Client: What surface of the target does the binder cover?

Consultant: The target is an antibiotic biosynthesis monooxygenase from Fervidibacillus, possibly one domain of it. The site spans several strands, nearby loops and a helical stretch, and mixes nonpolar with charged side chains.

Client: The target sequence is: MKKVYITTGTSSYLQRIEKKFPDIPLLFLQNVEHALLFHETYGKSIFKLPRIYEIIEEAGFLPSKGFATFYYLPVLEEERPAFEHAIKKLGKTFKGSTGFIAYRILRPVKGDLYAVFSCWDKESSFKIWKKHQYLSAIWTSKNVEISKSMNYPNPTYYKGYQIGHDEEK

The starting design, an 84-residue minibinder, is: MKKRFSPEEREELIKDLIEFYREAVKELSPEEREELREIVILFIKGLLTGDYKKYFQEAFDLIPNASAKVIRLFFALEDKFNER

Structure prediction before any mutation:
């Protein structure tokens, strides 16, 4: 099964990894908080302590420039079959969107945090897709009741990244 | 840097975090309790030191391997911090 290996770090640390493995196609993602390398492969990781995902749905080729997001979805173990069935419907929403490039639905190898990874020509294209609220329409996890006095919503959480290194440098 | 909290605001947020943890552990397994405890400690360290970037990022780095209940509680906490 094709996997994604992710490692986070400083830009300088990650660039040293890229230089050490120049023939491996690594996606460099950065934002104001940190940077990461995204390694999609059928093989083994080159990272010491990668975050590991299995790709259960995909379309498109990963770009060298643009804007990428991870939507993080905590899925209870008993919800996994229903979630994986429902989340497949997200593909049509991506393919119908202006500026869409690629997506990956990522199943965690450890823990319960799924990710919806998507790539766009620019952030504004993603923002238009986000406004339609397709993700919440397709999947709503059951609330985990903590107590009657602590009623927390089912949040969706995402992080956005610029794809590629700064060209001004 | 994100927000700066007054000493009074920090004290109130720490009280809220402790109460949040006390209520959450009632519905969590022992493993889930330890996961949440680590996260809450990091949030408290961020409030006490003012180094929010470091400690909140460390808390976020624990999430990919955590149980779904703990992850949802983390996201709820982060939402509340961003609202004030």
């Amino acid at each position: 099964m094709k996997k994604v290996y992710i490692t986070t770090g400083t830009s300088s640390y990650l660039q040293r990894i890229e230089k050490k493995f120049p023939d491996i196609p690594l996606l460099f993602l950065q934002n104001v908080e940190h940077a990461l390398l995204f390694h999609e492969t059928y093989g083994k990781s080159i990272f010491k302590l990668p975050r590991i995902y299995e790709i259960i749905e995909e379309a498109g080729f990963l770009p060298s420039k643009g804007f990428a997001t991870f939507y993080y979805l905590p899925v209870l173990e008993e919800e996994r079959p229903a979630f994986e069935h429902a989340i497949k419907k997200l593909g049509k929403t991506f393919k119908g969107s202006t500026g869409f490039i690629a997506y990956r639905i990522l199943r965690p190898v450890k823990g319960d945090l799924y990710a919806v990874f998507s790539c766009w020509d620019k952030e504004s294209s993603f923002k238009i897709w986000k406004k339609h609220q397709y993700l919440s329409a397709i999947w709503t996890s059951k609330n985990v009741e903590i107590s009657k006095s602590m009623n927390y919503p089912n949040p969706t959480y995402y992080k956005g990244y610029q794809i590629g290194h700064d060209e001004e440098k | 840097m994100k927000k700066r909290f007054s000493p009074e605001e920090r004290e109130e947020l720490i009280k809220d975090l402790i109460e949040f943890y006390r209520e959450a552990v009632k519905e969590l397994s022992p493993e889930e309790r330890e996961e949440l405890r680590e996260i809450v400690i990091l949030f408290i360290k961020g409030l006490l030191t003012g180094d929010y970037k470091k400690y909140f990022q460390e808390a976020f780095d624990l999430i990919p391997n955590a149980s779904a209940k703990v992850i949802r509680l983390f996201f709820a906490l982060e939402d509340k911090f961003n609202e004030r």

Consultant: All structures and binding effects here are computed predictions, not experimental findings. Each trial makes swaps in the binder and is compared with the reference, the best design so far.

Client: What does Glu19Gln + Phe20Leu + Glu27Asp + Ser67Asp do?

Consultant: Computed binding goes down, so the starting design stays the reference. These swaps alter the first helix and a loop, but neither design settles into a reliable pose, leaving no contacts to explain the result.

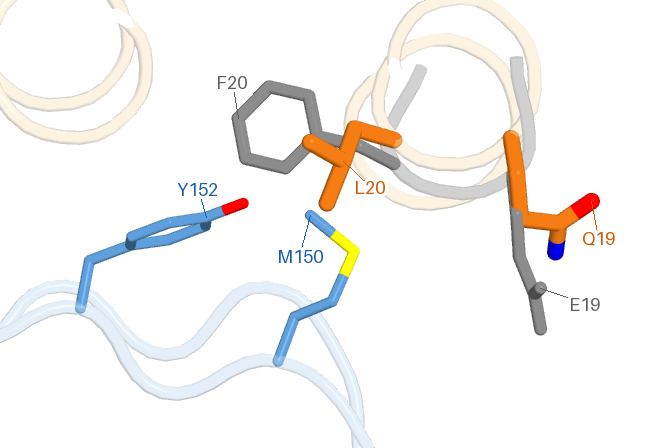
Phe20Leu and Glu19Gln near target Met150 and Tyr152, with old side chains gray, new ones orange and target residues blue. These views use one predicted model apiece and draw its polar contacts as dashes; only those that persist from model to model count as bonds in the text.

Client: And Asn82Arg?

Consultant: It is predicted to boost binding and becomes the reference. The binder now has a discernible pose, with Arg82, at the end of its fourth helix, just brushing target Tyr157. Arginine adds reach and positive charge, though so light a contact hardly explains the gain.

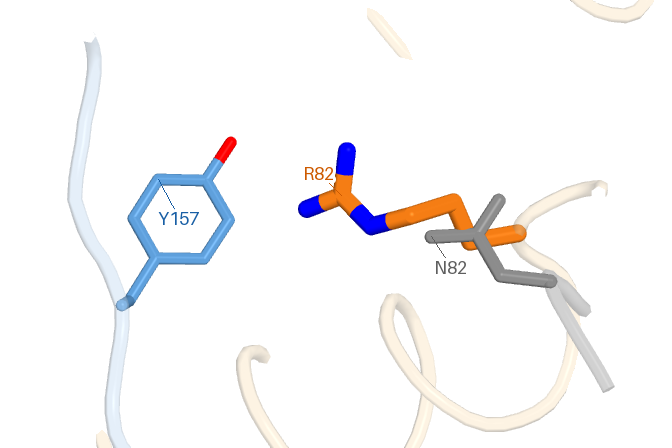
Asn82Arg beside target Tyr157.

Client: How does Lys80Leu fare?

Consultant: The calculation disfavors it. Lys80, in the fourth helix, lies against target Tyr152, and with leucine the pose becomes uncertain. Lysine may suit this spot because its long chain can rest on the ring while its charge stays in water.

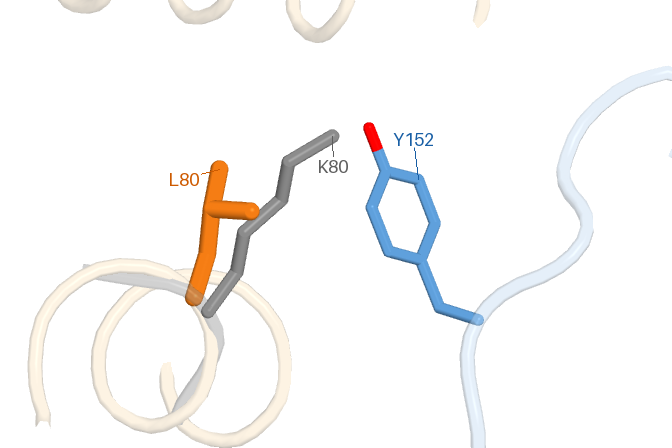
Lys80Leu beside target Tyr152.

Client: What about Pro64Ala + Ala66Ser?

Consultant: Computed binding goes up sharply, and both swaps enter the reference. Their own contacts persist: position 64 rests on target Arg51, and loop position 66 hydrogen-bonds to target Asp112, backbone to backbone.

The changes come elsewhere. Binder Phe60 replaces Ile63 against target Leu113, binder Gln57 gains a hydrogen bond to target Lys159, and binder Arg72 trades target Asn143 for a salt bridge with target Glu79. Removing proline may let the third helix seat better, but neither swap is tested alone.

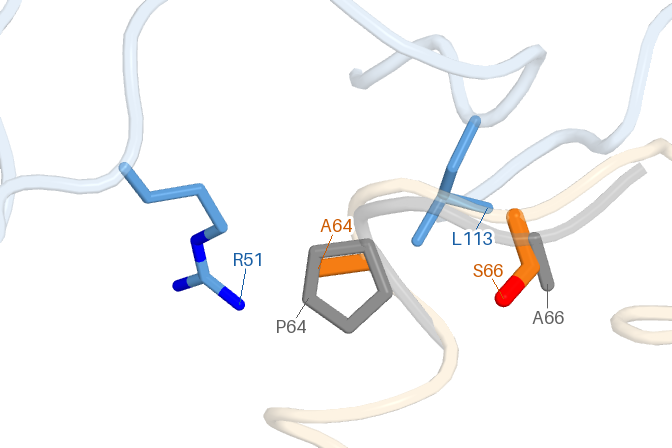
Pro64Ala and Ala66Ser with target Arg51 and Leu113.

Client: What happens with Phe75Tyr?

Consultant: It is predicted to destabilize the complex severely. Phe75, in the fourth helix, nestles among target Tyr72, Pro74, Leu113, Pro155 and Tyr157. Tyrosine hydrogen-bonds to the backbone of that Tyr72 but loses Leu113 and Pro155, and binder Glu23 leaves target Met150. The hydroxyl seems to cost more in nonpolar packing than its bond repays.

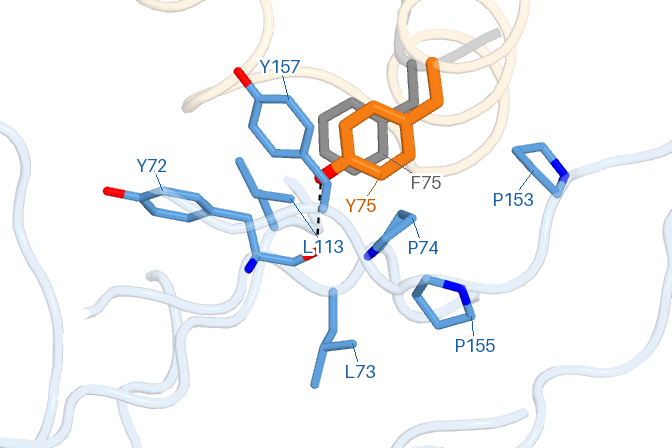
Phe75Tyr among target Tyr72, Pro74, Leu113, Pro155 and Tyr157.

Client: And Phe60Ile?

Consultant: That is computed to be strongly unfavorable. From the third helix, Phe60 presses on target Tyr72, Leu113 and Tyr157, whereas isoleucine only grazes target Arg51 and Tyr157. Binder Gln57 also loses its bond to target Lys159. Binder Ile63 and Glu27 pick up target Leu113 and Ile146 respectively, but that apparently cannot replace a broad, flat ring.

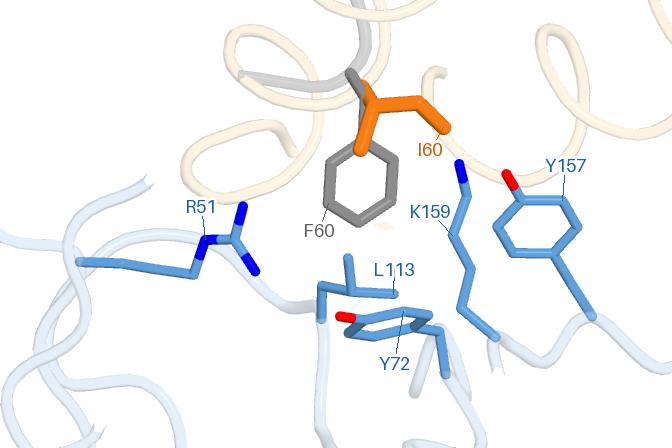
Phe60Ile with target Arg51, Tyr72, Leu113, Tyr157 and Lys159.

Client: How about Phe75Ile?

Consultant: Computed binding goes down steeply, and no dependable pose remains. Isoleucine is nonpolar too, but it is shorter and branches near the backbone, so it probably fits poorly into the hollow around target Tyr72, Pro74 and Tyr157.

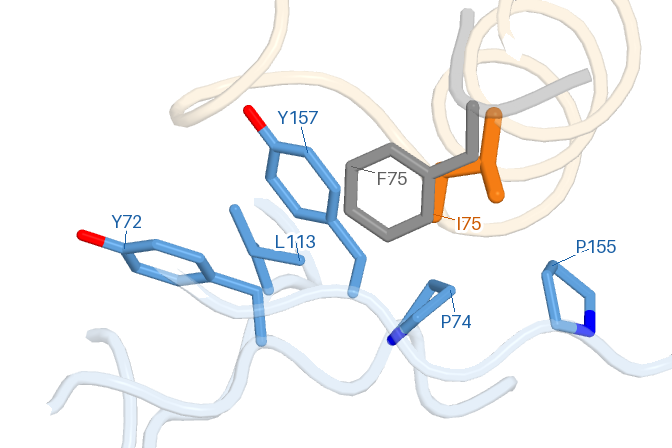
Phe75Ile with target Tyr72, Pro74, Leu113, Pro155 and Tyr157.

Client: What comes of Glu23His + Asn65Asp + Ile71Trp + Ala76Ser?

Consultant: The set is heavily disfavored by the calculation, and the pose is unresolved. In the reference, Glu23 touches target Met150, Asn65 target Lys110, and Ala76 target Tyr152, while Ile71 sits against target Pro74, Asp112 and Leu113. Tryptophan could crowd that last spot, but any of these swaps might contribute.

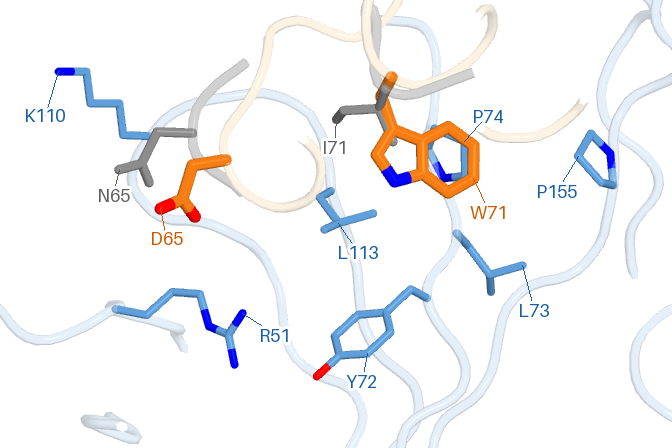
Ile71Trp and Asn65Asp, laid onto the earlier design's pose, near target Pro74, Lys110 and Leu113.

Client: And Glu23Ser alone?

Consultant: Computed binding is essentially unchanged, so the reference stays. Glutamate in the first helix leans on target Met150, while serine only skims target Ser147 and Ser149. Neither the charge nor the length appears essential here.

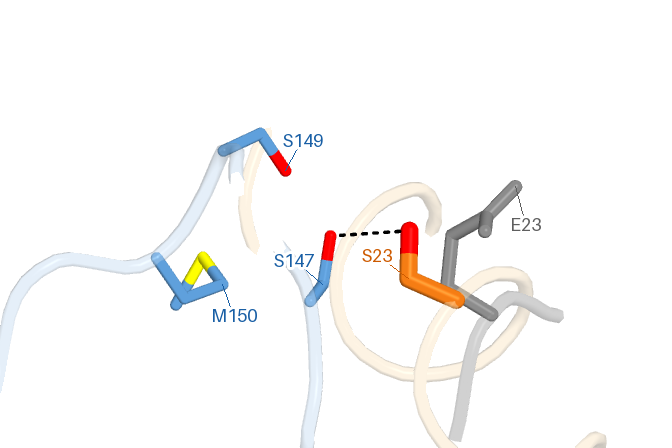
Glu23Ser near target Ser147, Ser149 and Met150.

Client: What does Lys53Pro + Gln57Phe do?

Consultant: The pair is predicted to diminish binding. Lys53 lies against target Glu33, which proline scarcely reaches. Gln57 hydrogen-bonds to target His34 and Lys159; phenylalanine cannot, and instead rests on target Glu33 and His34. Binder Phe60 gains target Arg51. Lost polar bonds or proline's constraint on the third helix could be responsible.

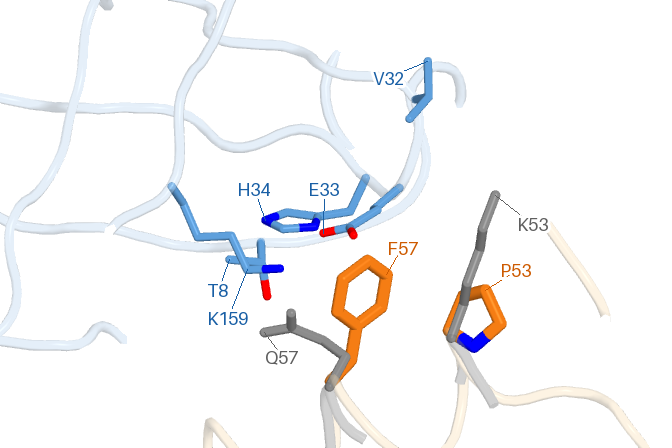
Gln57Phe and Lys53Pro with target Glu33, His34 and Lys159.

Client: How does Ala24Gln + Phe60Tyr + Asp61Glu + Ala68Leu fare?

Consultant: It is computed to be very unfavorable, with no clear pose. Ala24 and Asp61 only brush target Ile146 and Thr8 respectively, but the other swaps affect close packing. Phe60 gains a hydroxyl, and Ala68 grows where it tucks against target Pro74, Val75, Leu76 and Asp112, its backbone bonded to the last. Crowding there is plausible but not isolated.

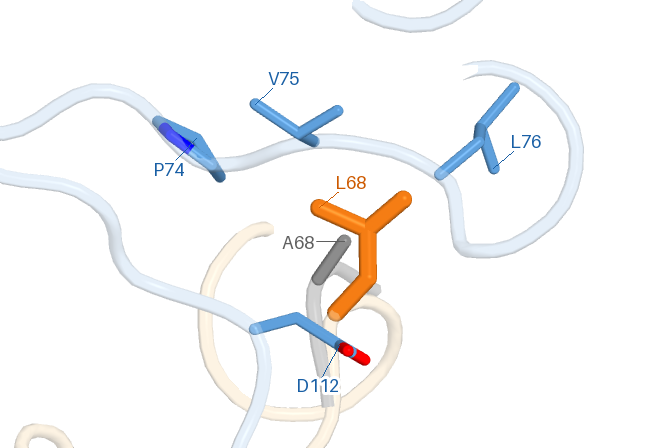
Ala68Leu against target Pro74, Val75, Leu76 and Asp112.

Client: What about Ala64Ile + Ala76Pro?

Consultant: Together they are predicted to destabilize the complex greatly, and the binder's placement becomes uncertain. Ala64 meets target Arg51, and Ala76 meets target Tyr152. Isoleucine adds branched bulk, while proline removes a backbone hydrogen bond within the fourth helix. Either could disturb the fit.

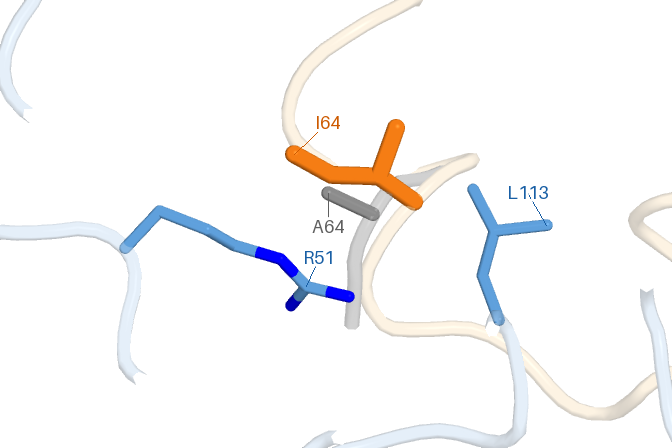
Ala64Ile near target Arg51 and Leu113.

Client: And Glu27Tyr?

Consultant: The calculation favors it, and it joins the reference. Glu27, in the first helix, has no lasting target contact, whereas tyrosine covers target Ile146, Ser149 and Met150. A large ring likely suits this mostly nonpolar helical patch.

Binder Ala24 also reaches target Met150, and binder Ala68 and Arg72 engage target Asn143, although Arg72 gives up its bonds to target Glu79 and the backbone of target Pro74.

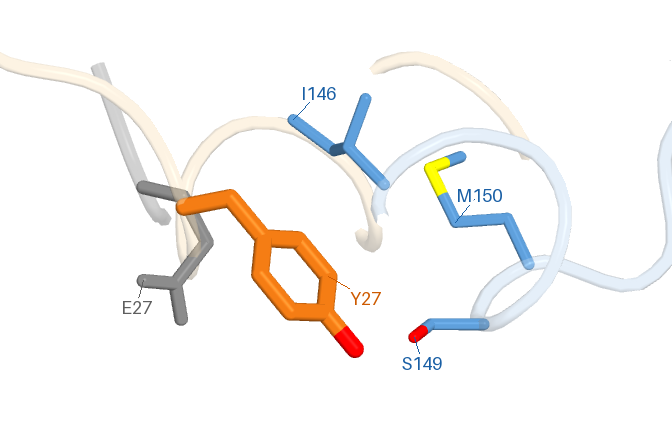
Glu27Tyr with target Ile146, Ser149 and Met150.

Client: What happens with Phe75Met?

Consultant: Computed binding goes down. Methionine keeps the contacts with target Tyr72, Pro74 and Tyr157, but binder Phe60 loses its hold on target Tyr72, Leu113 and Tyr157. New hydrogen bonds, from binder Asn65 to target Arg51 and binder Arg72 to the backbone of target Pro155, evidently do not compensate, nor does binder Leu77 meeting target Tyr152. In this design, the ring at 75 may help support Phe60.

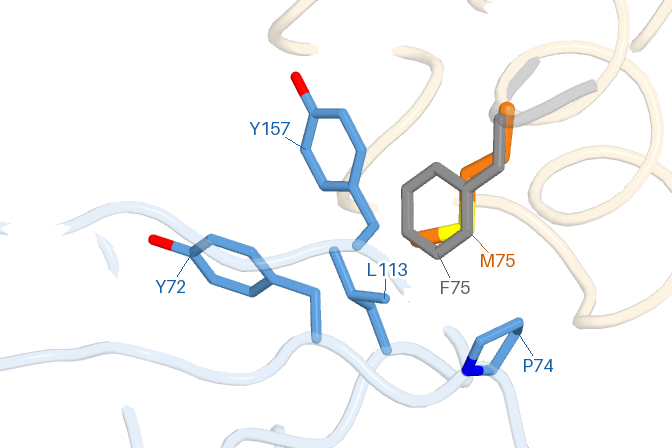
Phe75Met with target Tyr72, Pro74, Leu113 and Tyr157.

Client: And Lys53Asn + Ser66Tyr + Ile71Ala + Phe75Met?

Consultant: This combination is predicted to stabilize the complex, and it all enters the reference. Asn53 gives up lysine's contacts with target Val32 and Glu33. Tyr66 keeps the backbone bond to target Asp112. Ala71 retains target Pro74 but loses target Asp112 and Leu113, and binder Arg72 releases target Ile146 and Asn154.

These losses do not explain the gain. Met75 touches the same residues as before, and this time Phe60 keeps its packing. Perhaps the smaller Ala71 lets its neighbors settle, but no single swap can take the credit.

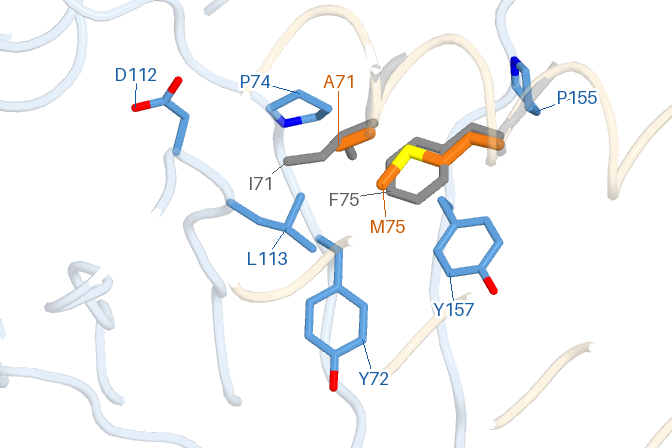
Phe75Met and Ile71Ala with target Tyr72, Pro74, Asp112, Leu113 and Tyr157.

Client: What comes of Leu28Gly + Ala64Ile + Arg72Val + Phe74Leu?

Consultant: They are predicted to diminish binding substantially, leaving no trustworthy pose. Leu28, in a loop, makes no regular target contact, but Ala64 touches target Arg51, Arg72 lies along target Pro74 and Asn143, and Phe74 meets target Tyr157. Shortening the last two side chains may strip away packing. Ala64Ile again appears in a disfavored set, though never alone.

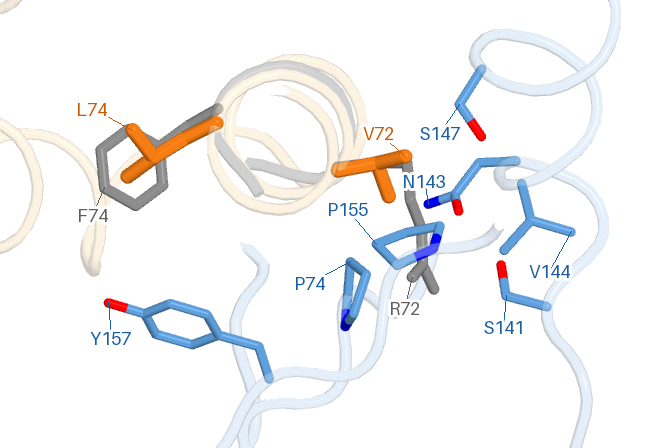
Arg72Val and Phe74Leu near target Pro74, Asn143 and Tyr157.

Client: How about Asn65His?

Consultant: It is strongly disfavored by the calculation. Asn65 ends the third helix against target Lys110, and with histidine the pose is no longer well defined. The bulkier ring may fit badly at this turn, though the contacts do not establish why.

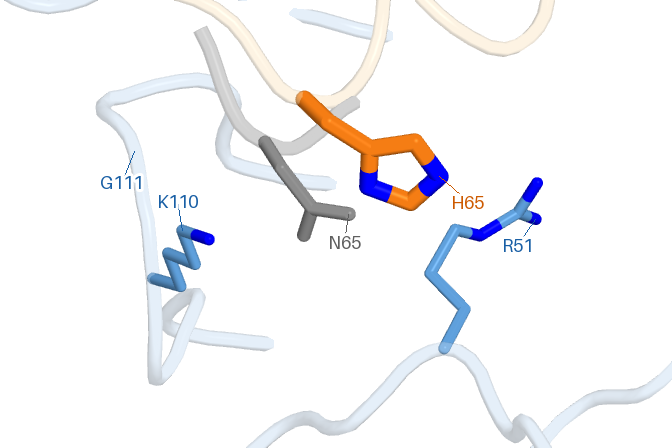
Asn65His, laid onto the earlier design's pose, near target Arg51, Lys110 and Gly111.

Client: Which design comes out best overall?

Consultant: The one carrying Glu27Tyr + Lys53Asn + Pro64Ala + Ala66Tyr + Ile71Ala + Phe75Met + Asn82Arg. Its computed binding is far above the start's, and its interface is confidently predicted, with binder Arg82 now forming a salt bridge to target Glu33.

Its sequence is: MKKRFSPEEREELIKDLIEFYREAVKYLSPEEREELREIVILFIKGLLTGDYNKYFQEAFDLIANYSAKVARLFMALEDKFRER

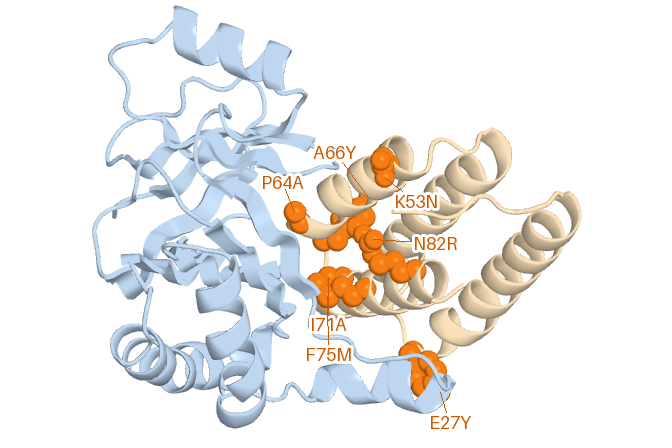
The final complex, with the target pale blue, the binder pale orange and side chains that differ from the start as orange spheres.

Client: So what does this target want from a binder?

Consultant: The predictions favor nonpolar packing around target Tyr72, Pro74, Leu113 and Tyr157, supplied by binder Phe60 and by phenylalanine at 75, or methionine when its accompanying swaps are present. They also favor binder Tyr27 over target Ile146 and Met150.

The binder's backbone at 66 and 68 bonds to target Asp112, and alanine at 64 and 68 seems to suit the close approach, though that evidence comes from grouped swaps. Around the edge, the calculation prefers Asn65 by target Lys110, Lys80 on target Tyr152 and Arg82 near target Glu33, while binder position 23 tolerates serine.

The swaps to avoid, by these predictions, are isoleucine at 60 or 75, tyrosine at 75, histidine at 65 and leucine at 80. More tentatively, they argue against prolines within the binder's helices and extra bulk at its positions 64, 68 and 71.